# Mutating a minibinder against an ASCH domain-containing protein

The target is an ASCH domain-containing protein from Bacillota, or possibly one domain of it.

Target sequence: MQHIMRLNPSPFAMIENREKTIELRLNDEKRRLVNIGDEITFINTEDNRKTLKTEIVNIYKFKSFEELYAVLPLLKCGYTKEDVKTATPEDMLAYYSAKQQEKYGVLGIEIKVIS

Starting binder sequence: LGRYLRLVSDLLDIMAYKSREMKKNVAALKSGKISDKEAKEAIKDIIEDSKDIANQAKYVKKYIKLYENAVEAIKQGREPNLQ

Structure prediction before any mutation:
């Protein structure tokens, strides 16, 4: 199955360079449709003509980003070596409120670039 | 810390994207060429994007303040404590 997701320029570039292999999302109704082996096409939010085709190789489910940050390798989630020193799950509250995380749960979607 | 400014830049990119999506939905509503079902969905999306932007603006303010505090802490750490 193929899915379309939007992604900002910086994390888009990091997936393109294979520095980031895990995308973080709410486990909302749309994300619950993804399965291992499915394809995700990421569309760059700054330039919609820039796309990346990826394959889902693993899916990790948690109750919150606090739990996710305790387990997953943050360097693969989009933090640089410098940024990871001060990384906190609170950073994800800017994108997904505590209420949304509690309602839906959260995902780490591990991907590999196929084009 | 450069991380705070990178986070602010990323949040501003998301806010700009959501603002563009809201304008598209407003244009669709103004067109009069969409169904009632489509209009309800467009209105819902505008409201959700507005709430997201408000939350993101809150975090822009927070990260700018954290950046300001980090800069001040660095200046204090570089000055002699022999006053």

Every structure and binding effect described here is a computed prediction, and none has been measured.

1. Problem: After L11E, in its first helix, how well is this binder predicted to bind? Solution: Probably less well than before. Neither version has a reliable modelled position on the target, so no contact explains the drop. The mutation replaces a hydrophobic leucine with a charged glutamate, which may be costly if this position needs to be buried. We keep the starting design.

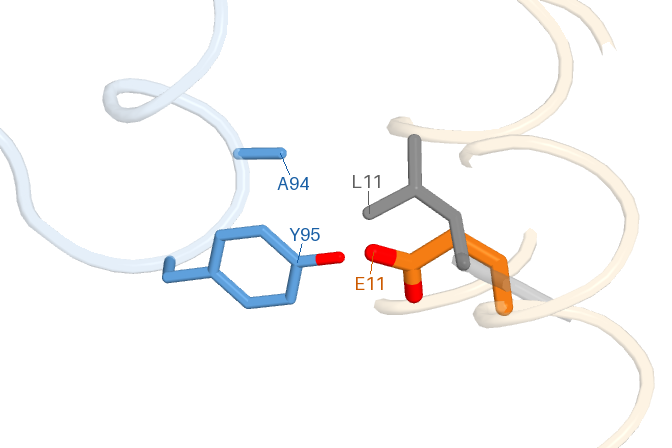
L11E beside target Ala94 and Tyr95, with the old side chain in gray, the new one in orange and target residues in blue. Dashes in these pictures mark polar contacts in a single prediction; the text counts only contacts that most of the models share.

2. Problem: Should the design with R6K, N55Y and Q56D be considered a downgrade from the best design so far? Solution: Yes, a predicted downgrade. The binder's first helix keeps a positive charge at position 6, while the second trades neighbouring amides for an aromatic ring and an acid. With the docking uncertain and the mutations made together, we cannot single out a cause.

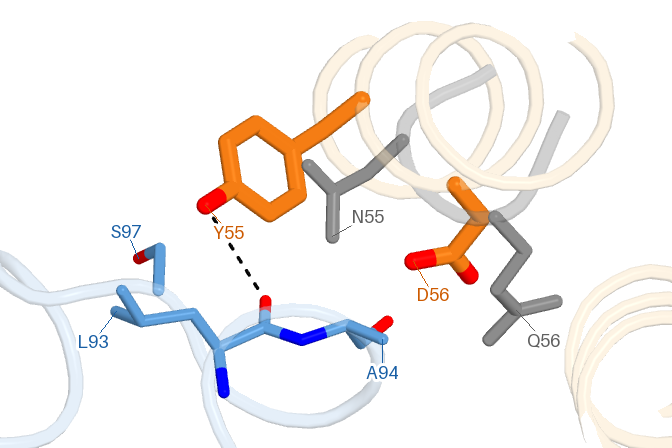
N55Y and Q56D with target Leu93, Ala94 and Ser97.

3. Problem: Is the combination of R3L, L11Y and Y17L likely to harm binding? Solution: Yes, it is likely harmful. Along the binder's first helix, position 3 loses its charge, position 11 gains a ring with a hydroxyl, and position 17 gives one up. Neither design docks convincingly, and a combined loss does not show that each mutation is harmful alone.

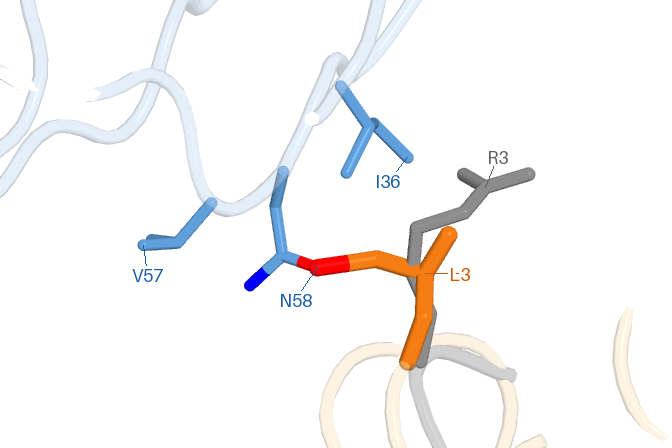
R3L with target Ile36, Val57 and Asn58, the old binder laid onto the new pose.

4. Problem: Would the predicted binding of the R3V design be weaker than that of the best design so far, or stronger? Solution: Weaker, most likely. There are no dependable contacts to compare, but this time binder Arg3 changes alone. Valine is short, uncharged and less comfortable in a helix, so the loss could reflect reach, charge or helix stability.

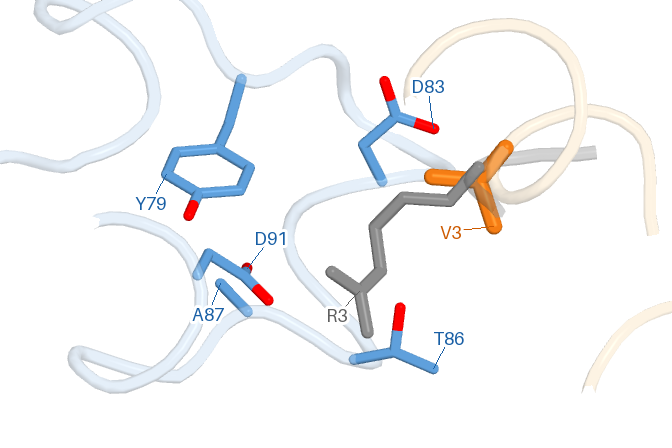
R3V with target Tyr79, Asp83, Thr86, Ala87 and Asp91.

5. Problem: Is it true, as my colleague thinks, that the R3K design has poorer predicted binding than the best design so far? Solution: No, predicted binding is comparable. The binder's placement remains unsettled, but the contrast with valine suggests that position 3 suits a long, positively charged side chain. Lysine brings no clear gain, so Arg3 stays.

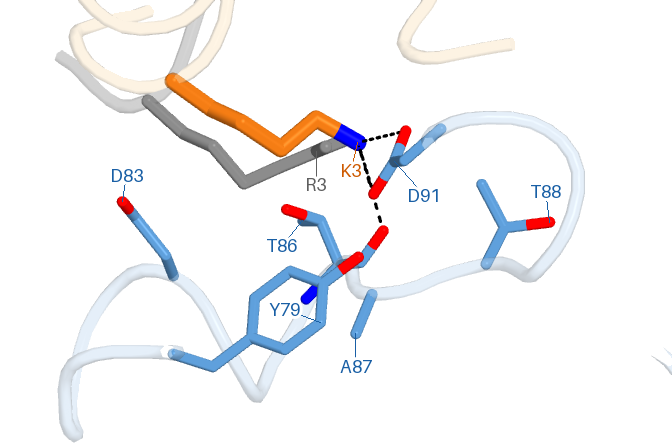
R3K with target Tyr79, Asp83, Thr86 and Asp91.

6. Problem: After Y17D, R20L and Q56S, how well is the binder expected to bind? Solution: Probably less well than before. Its first helix exchanges a ring for an acid and an arginine for a leucine, while its second gets a shorter polar side chain. The binder becomes more negative, though without a trustworthy complex we cannot say whether that is the cause.

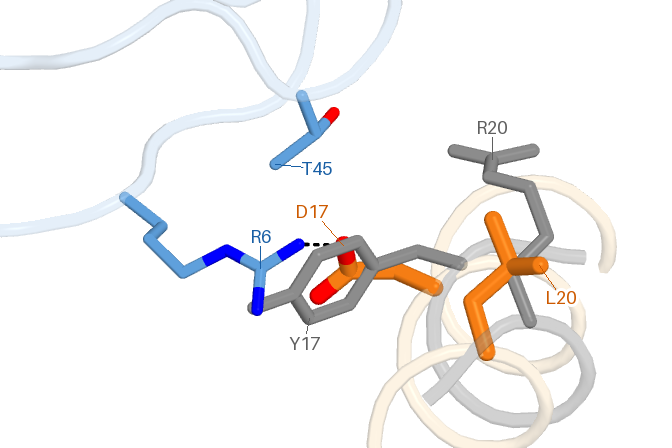
Y17D and R20L with target Arg6 and Thr45.

7. Problem: Should we count the design with R3Y, L7I and N55I as a downgrade? Solution: Yes, it is predicted to be one. Contacts offer no explanation, since neither design settles on the target. Removing the charge of binder Arg3 again accompanies a loss, but each helix also receives an isoleucine, whose branching near the backbone may play a part.

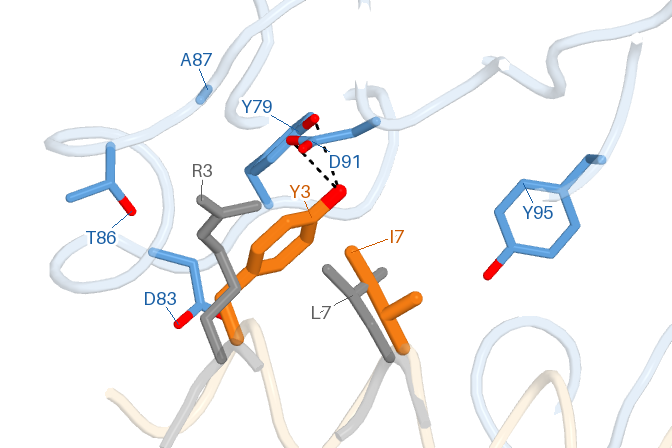
R3Y and L7I with target Tyr79, Asp83, Asp91 and Tyr95.

8. Problem: Are R6K, Y59I and Y63L together likely to be harmful? Solution: Yes, likely harmful. Besides swapping arginine for lysine in its first helix, the binder replaces tyrosines in its second with aliphatic side chains. These stay hydrophobic but offer neither a flat ring nor a hydrogen-bonding hydroxyl. The docking is too uncertain to show which change matters.

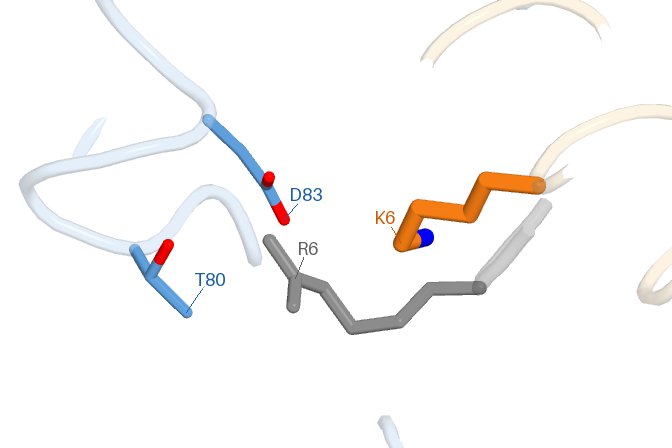
R6K with target Thr80 and Asp83.

9. Problem: Would R6K, Y17W and Y63R make predicted binding weaker or stronger? Solution: Weaker, most likely. The ring at binder position 17 grows, and the one at position 63 gives way to a positive charge, still with no reliable placement. R6K recurs among the losing designs, but always in company, so its own effect is not established by them.

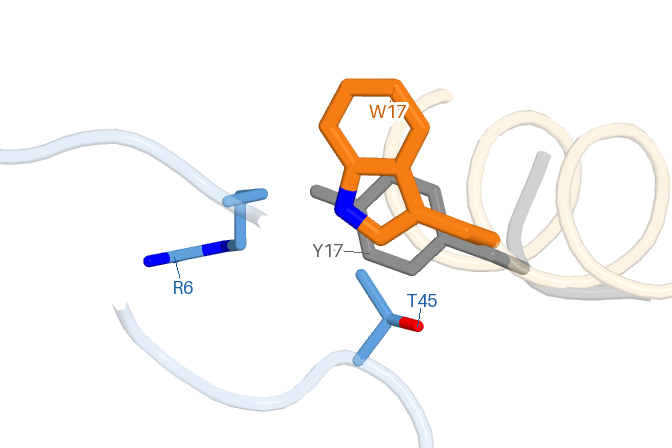
Y17W with target Arg6 and Thr45.

10. Problem: My colleague thinks the design with L7M, R20K and K24E has poorer predicted binding than the best design so far. Do you agree? Solution: No, computed binding is comparable. The first helix keeps a hydrophobic residue at position 7 and a positive one at 20, and reverses the charge at 24. The docking stays unresolved, and these mutations are not carried forward.

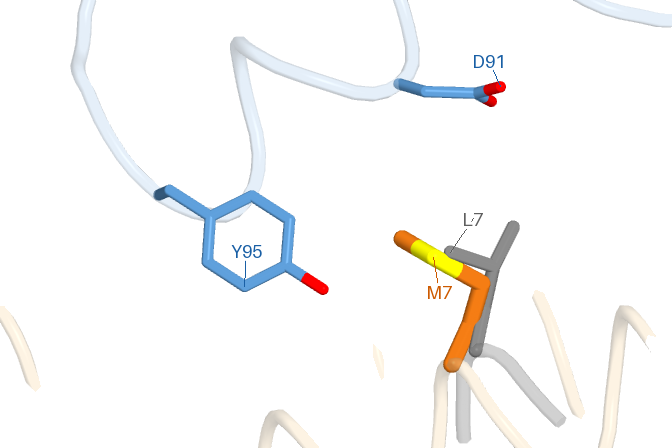
L7M with target Asp91 and Tyr95.

11. Problem: After R6E alone, how well is the binder predicted to bind? Solution: Probably less well than before. This reverses a charge on the first helix. One reasonable inference is that binder position 6 prefers to approach acidic groups, which would repel glutamate, although neither design supplies contacts firm enough to show it.

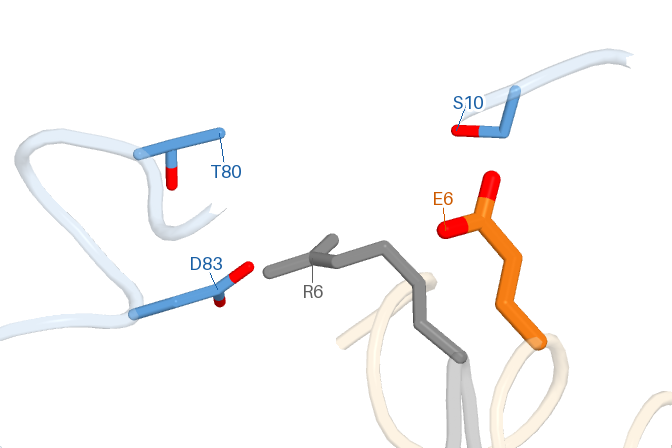
R6E with target Ser10, Thr80 and Asp83.

12. Problem: Is the design with L7Y, L11V and N55W a downgrade from the best design so far? Solution: Yes, an expected downgrade. Binder positions 7 and 55 gain bulky rings while position 11 shrinks. Redistributing hydrophobic bulk in this way yields no well-defined complex to explain the result, and the starting design remains our reference.

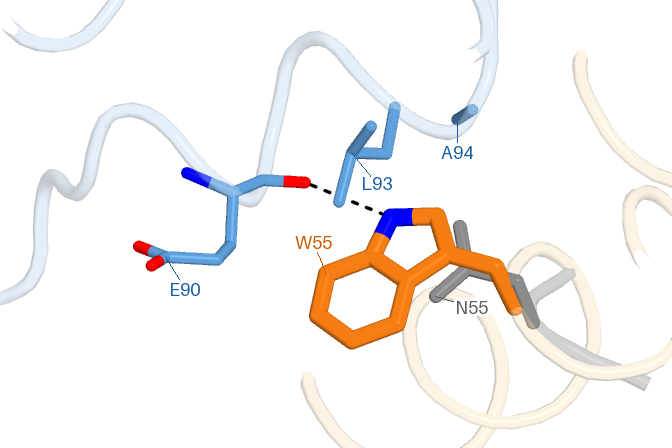
N55W with target Glu90, Leu93 and Ala94, the old binder laid onto the new pose.

13. Problem: Is L11F likely to harm binding? Solution: No, it is likely beneficial, and by a large margin. The binder now takes a well-defined position, with Phe11 of its first helix resting against target Ala94 and Tyr95. A broad nonpolar ring plausibly covers the alanine methyl and the neighbouring tyrosine better than leucine, valine or charged glutamate can. Tyrosine offers a ring too, but in design 3 its hydroxyl or the accompanying mutations may cancel any benefit. L11F is carried forward.

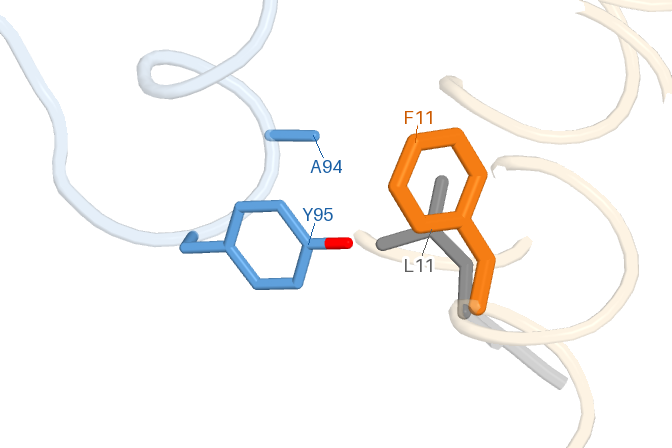
L11F with target Ala94 and Tyr95.

14. Problem: Would adding Q56H make predicted binding weaker or stronger than in the best design so far? Solution: Much weaker, most likely. Gln56, in the binder's second helix, hydrogen-bonds to the backbone of target Ala94, and with histidine there the whole binder loses its reliable placement. In this setting, the rigid ring may be unable to reproduce the geometry of the flexible amide. We keep Gln56.

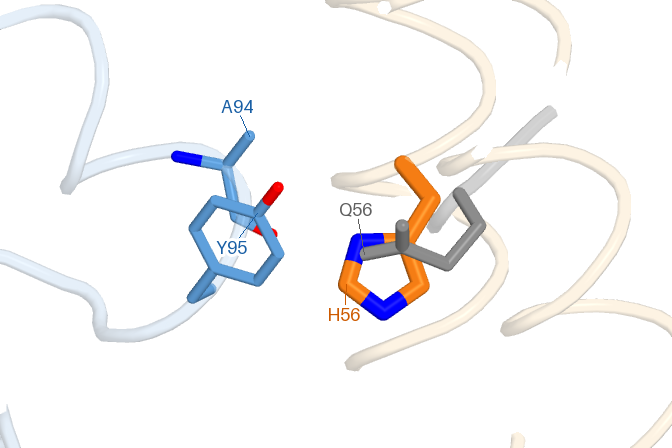
Q56H with target Ala94 and Tyr95.

15. Problem: Is it true, as my colleague thinks, that F11M, D13L and I14Q are expected to make a poorer binder? Solution: Yes, the prediction is far poorer binding. Beforehand, binder Phe11 lies against target Ala94 and Tyr95, binder Asp13 against target Asn8 and Pro9, and binder Ile14 against target Tyr95. Afterwards, no dependable docking remains. Removing the ring and making position 14 polar may dismantle the hydrophobic patch, though D13L could also contribute.

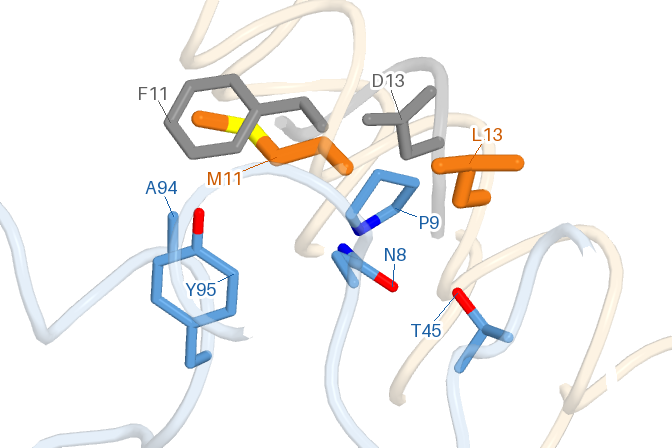
F11M and D13L with target Asn8, Pro9, Ala94 and Tyr95.

16. Problem: After I14F, K40E and E79K, how well is the binder expected to bind? Solution: Probably better than before. The local contacts do not explain why: binder Ile14 leans on target Tyr95, whereas Phe14 only grazes target Asn8. Binder positions 40, in the second helix, and 79, in a loop, make no lasting target contact before or after. Elsewhere, binder Arg6 gains a salt bridge to target Glu82 and binder Asn55 a hydrogen bond to the backbone of target Ala94, while binder Asp10 stops packing against target Tyr95. The gain may come from this resettling, and all three mutations are carried forward without individual credit.

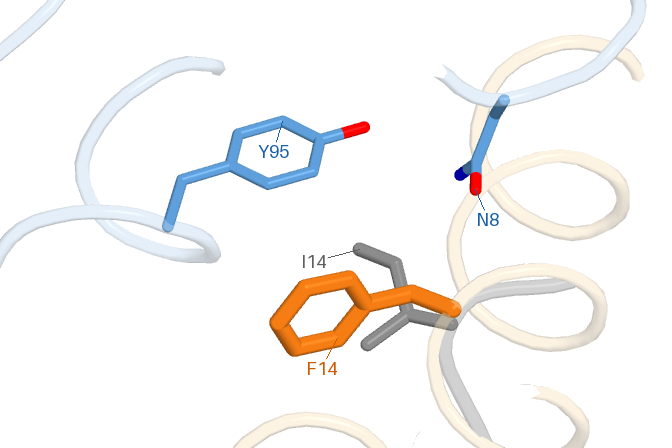
I14F with target Asn8 and Tyr95.

17. Problem: Should R6K, on its own, be considered a downgrade from the best design so far? Solution: Yes, a large predicted downgrade. Binder Arg6 forms salt bridges with target Glu82 and Asp83, whereas Lys6 merely brushes target Thr80 and Asp83. Positive charge alone seems insufficient. Arginine's longer reach and broad guanidinium group probably suit these carboxylates, which also fits the earlier loss with glutamate. Arg6 stays.

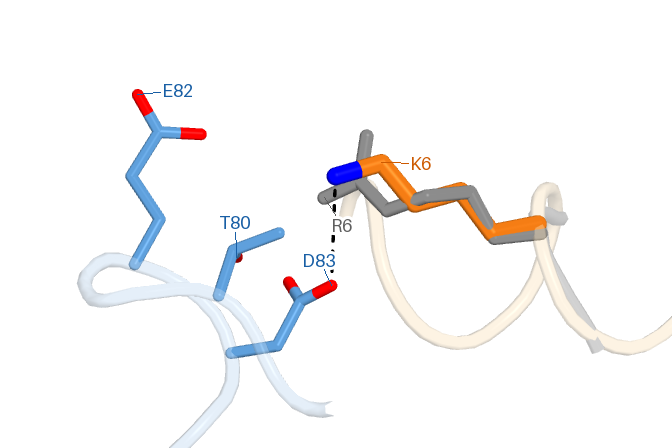
R6K with target Thr80, Glu82 and Asp83.

18. Problem: Are Y4L, I47E and Q56H together likely to harm binding? Solution: No, they are likely beneficial. Binder His56 preserves glutamine's hydrogen bond to the backbone of target Ala94 and adds packing against target Ala94 and Tyr95. Binder positions 4 and 47, in the first and second helices, have no persistent target contact in either version. Binder Phe14 now settles against target Tyr95, and binder Gln83 against target Thr88. In exchange, binder Arg6 loses its bridge to target Glu82, and binder Asp10 its hydrogen bonding to target Asn8. Since Q56H alone fares badly in design 14, its effect appears to depend on its companions or on the mutations adopted in design 16. All three are carried forward.

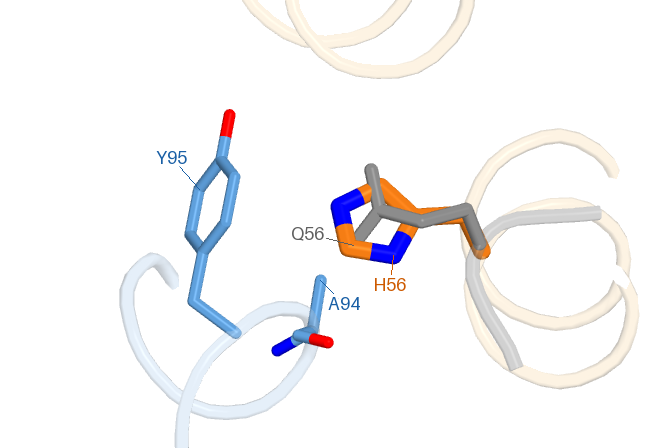
Q56H with target Ala94 and Tyr95.

19. Problem: Would the predicted binding of the design with R6K, D10Q and R20N be weaker than that of the best design so far, or stronger? Solution: Far weaker, most likely. Before these first-helix mutations, binder Arg6 forms a salt bridge with target Asp83, and binder Arg20 hydrogen-bonds to the backbone of target Thr45. Binder Asp10 only skims target Asn8, Ser10 and Tyr95. Afterwards, the binder cannot be placed with confidence. R6K is a suspect, given design 17, but the shorter Asn20 may also fall short of its partner. None of these mutations is kept.

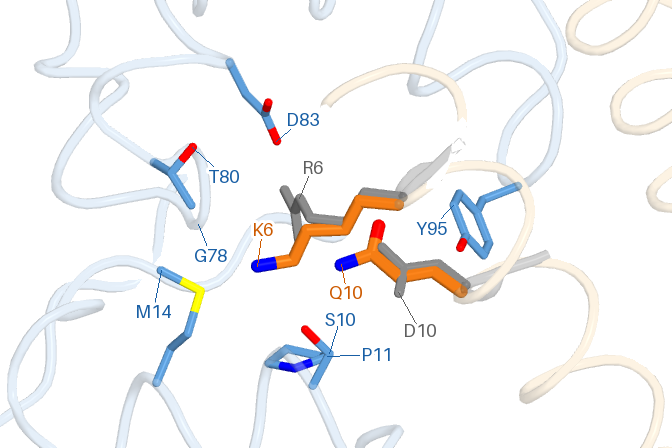
D10Q and R6K with target Ser10, Thr80, Asp83 and Tyr95, the variant laid onto the earlier design's pose.

The best design overall is design 18, which carries Y4L, L11F, I14F, K40E, I47E, Q56H and E79K. It is predicted to bind far better than the start, and its interface is modelled with confidence.

Final binder sequence: LGRLLRLVSDFLDFMAYKSREMKKNVAALKSGKISDKEAEEAIKDIEEDSKDIANHAKYVKKYIKLYENAVEAIKQGRKPNLQ

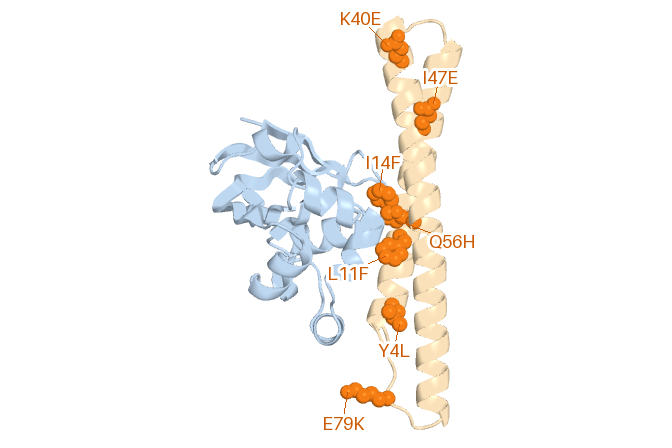
The final complex, with the target in pale blue, the binder in pale orange and side chains that differ from the start as orange spheres.

What, then, does this target want from a binder? The predictions favor aromatic packing around target Ala94 and Tyr95. Binder Phe11 is the clearest case, as the only mutation to improve predicted binding on its own. Binder Phe14 and His56 join it, while binder Tyr59 covers target Leu93 and Ala94. Polar groups at binder positions 55 and 56 hydrogen-bond to the backbone of target Ala94, with histidine at 56 suitable in only one of the settings tried.

The predictions also favor long, positive side chains facing the target's acids. Binder Arg6 pairs with target Asp83, and binder Arg3 pairs with target Asp91 while hydrogen-bonding to target Thr86. Lysine appears tolerated at position 3, at least in the starting design, but not at position 6.

Further contacts support these, though no single mutation tests them. Binder Tyr63 hydrogen-bonds to target Asp91, binder Tyr17 lies against target Arg6 and Thr45, and binder Arg20 reaches the backbone of target Thr45. The binder's terminal Leu82 and Gln83 meet the target loop around Thr86 and Thr88.

The changes to avoid, by these predictions, are removing the charge at binder position 3, replacing arginine at position 6, and putting an acidic or smaller side chain in place of Phe11.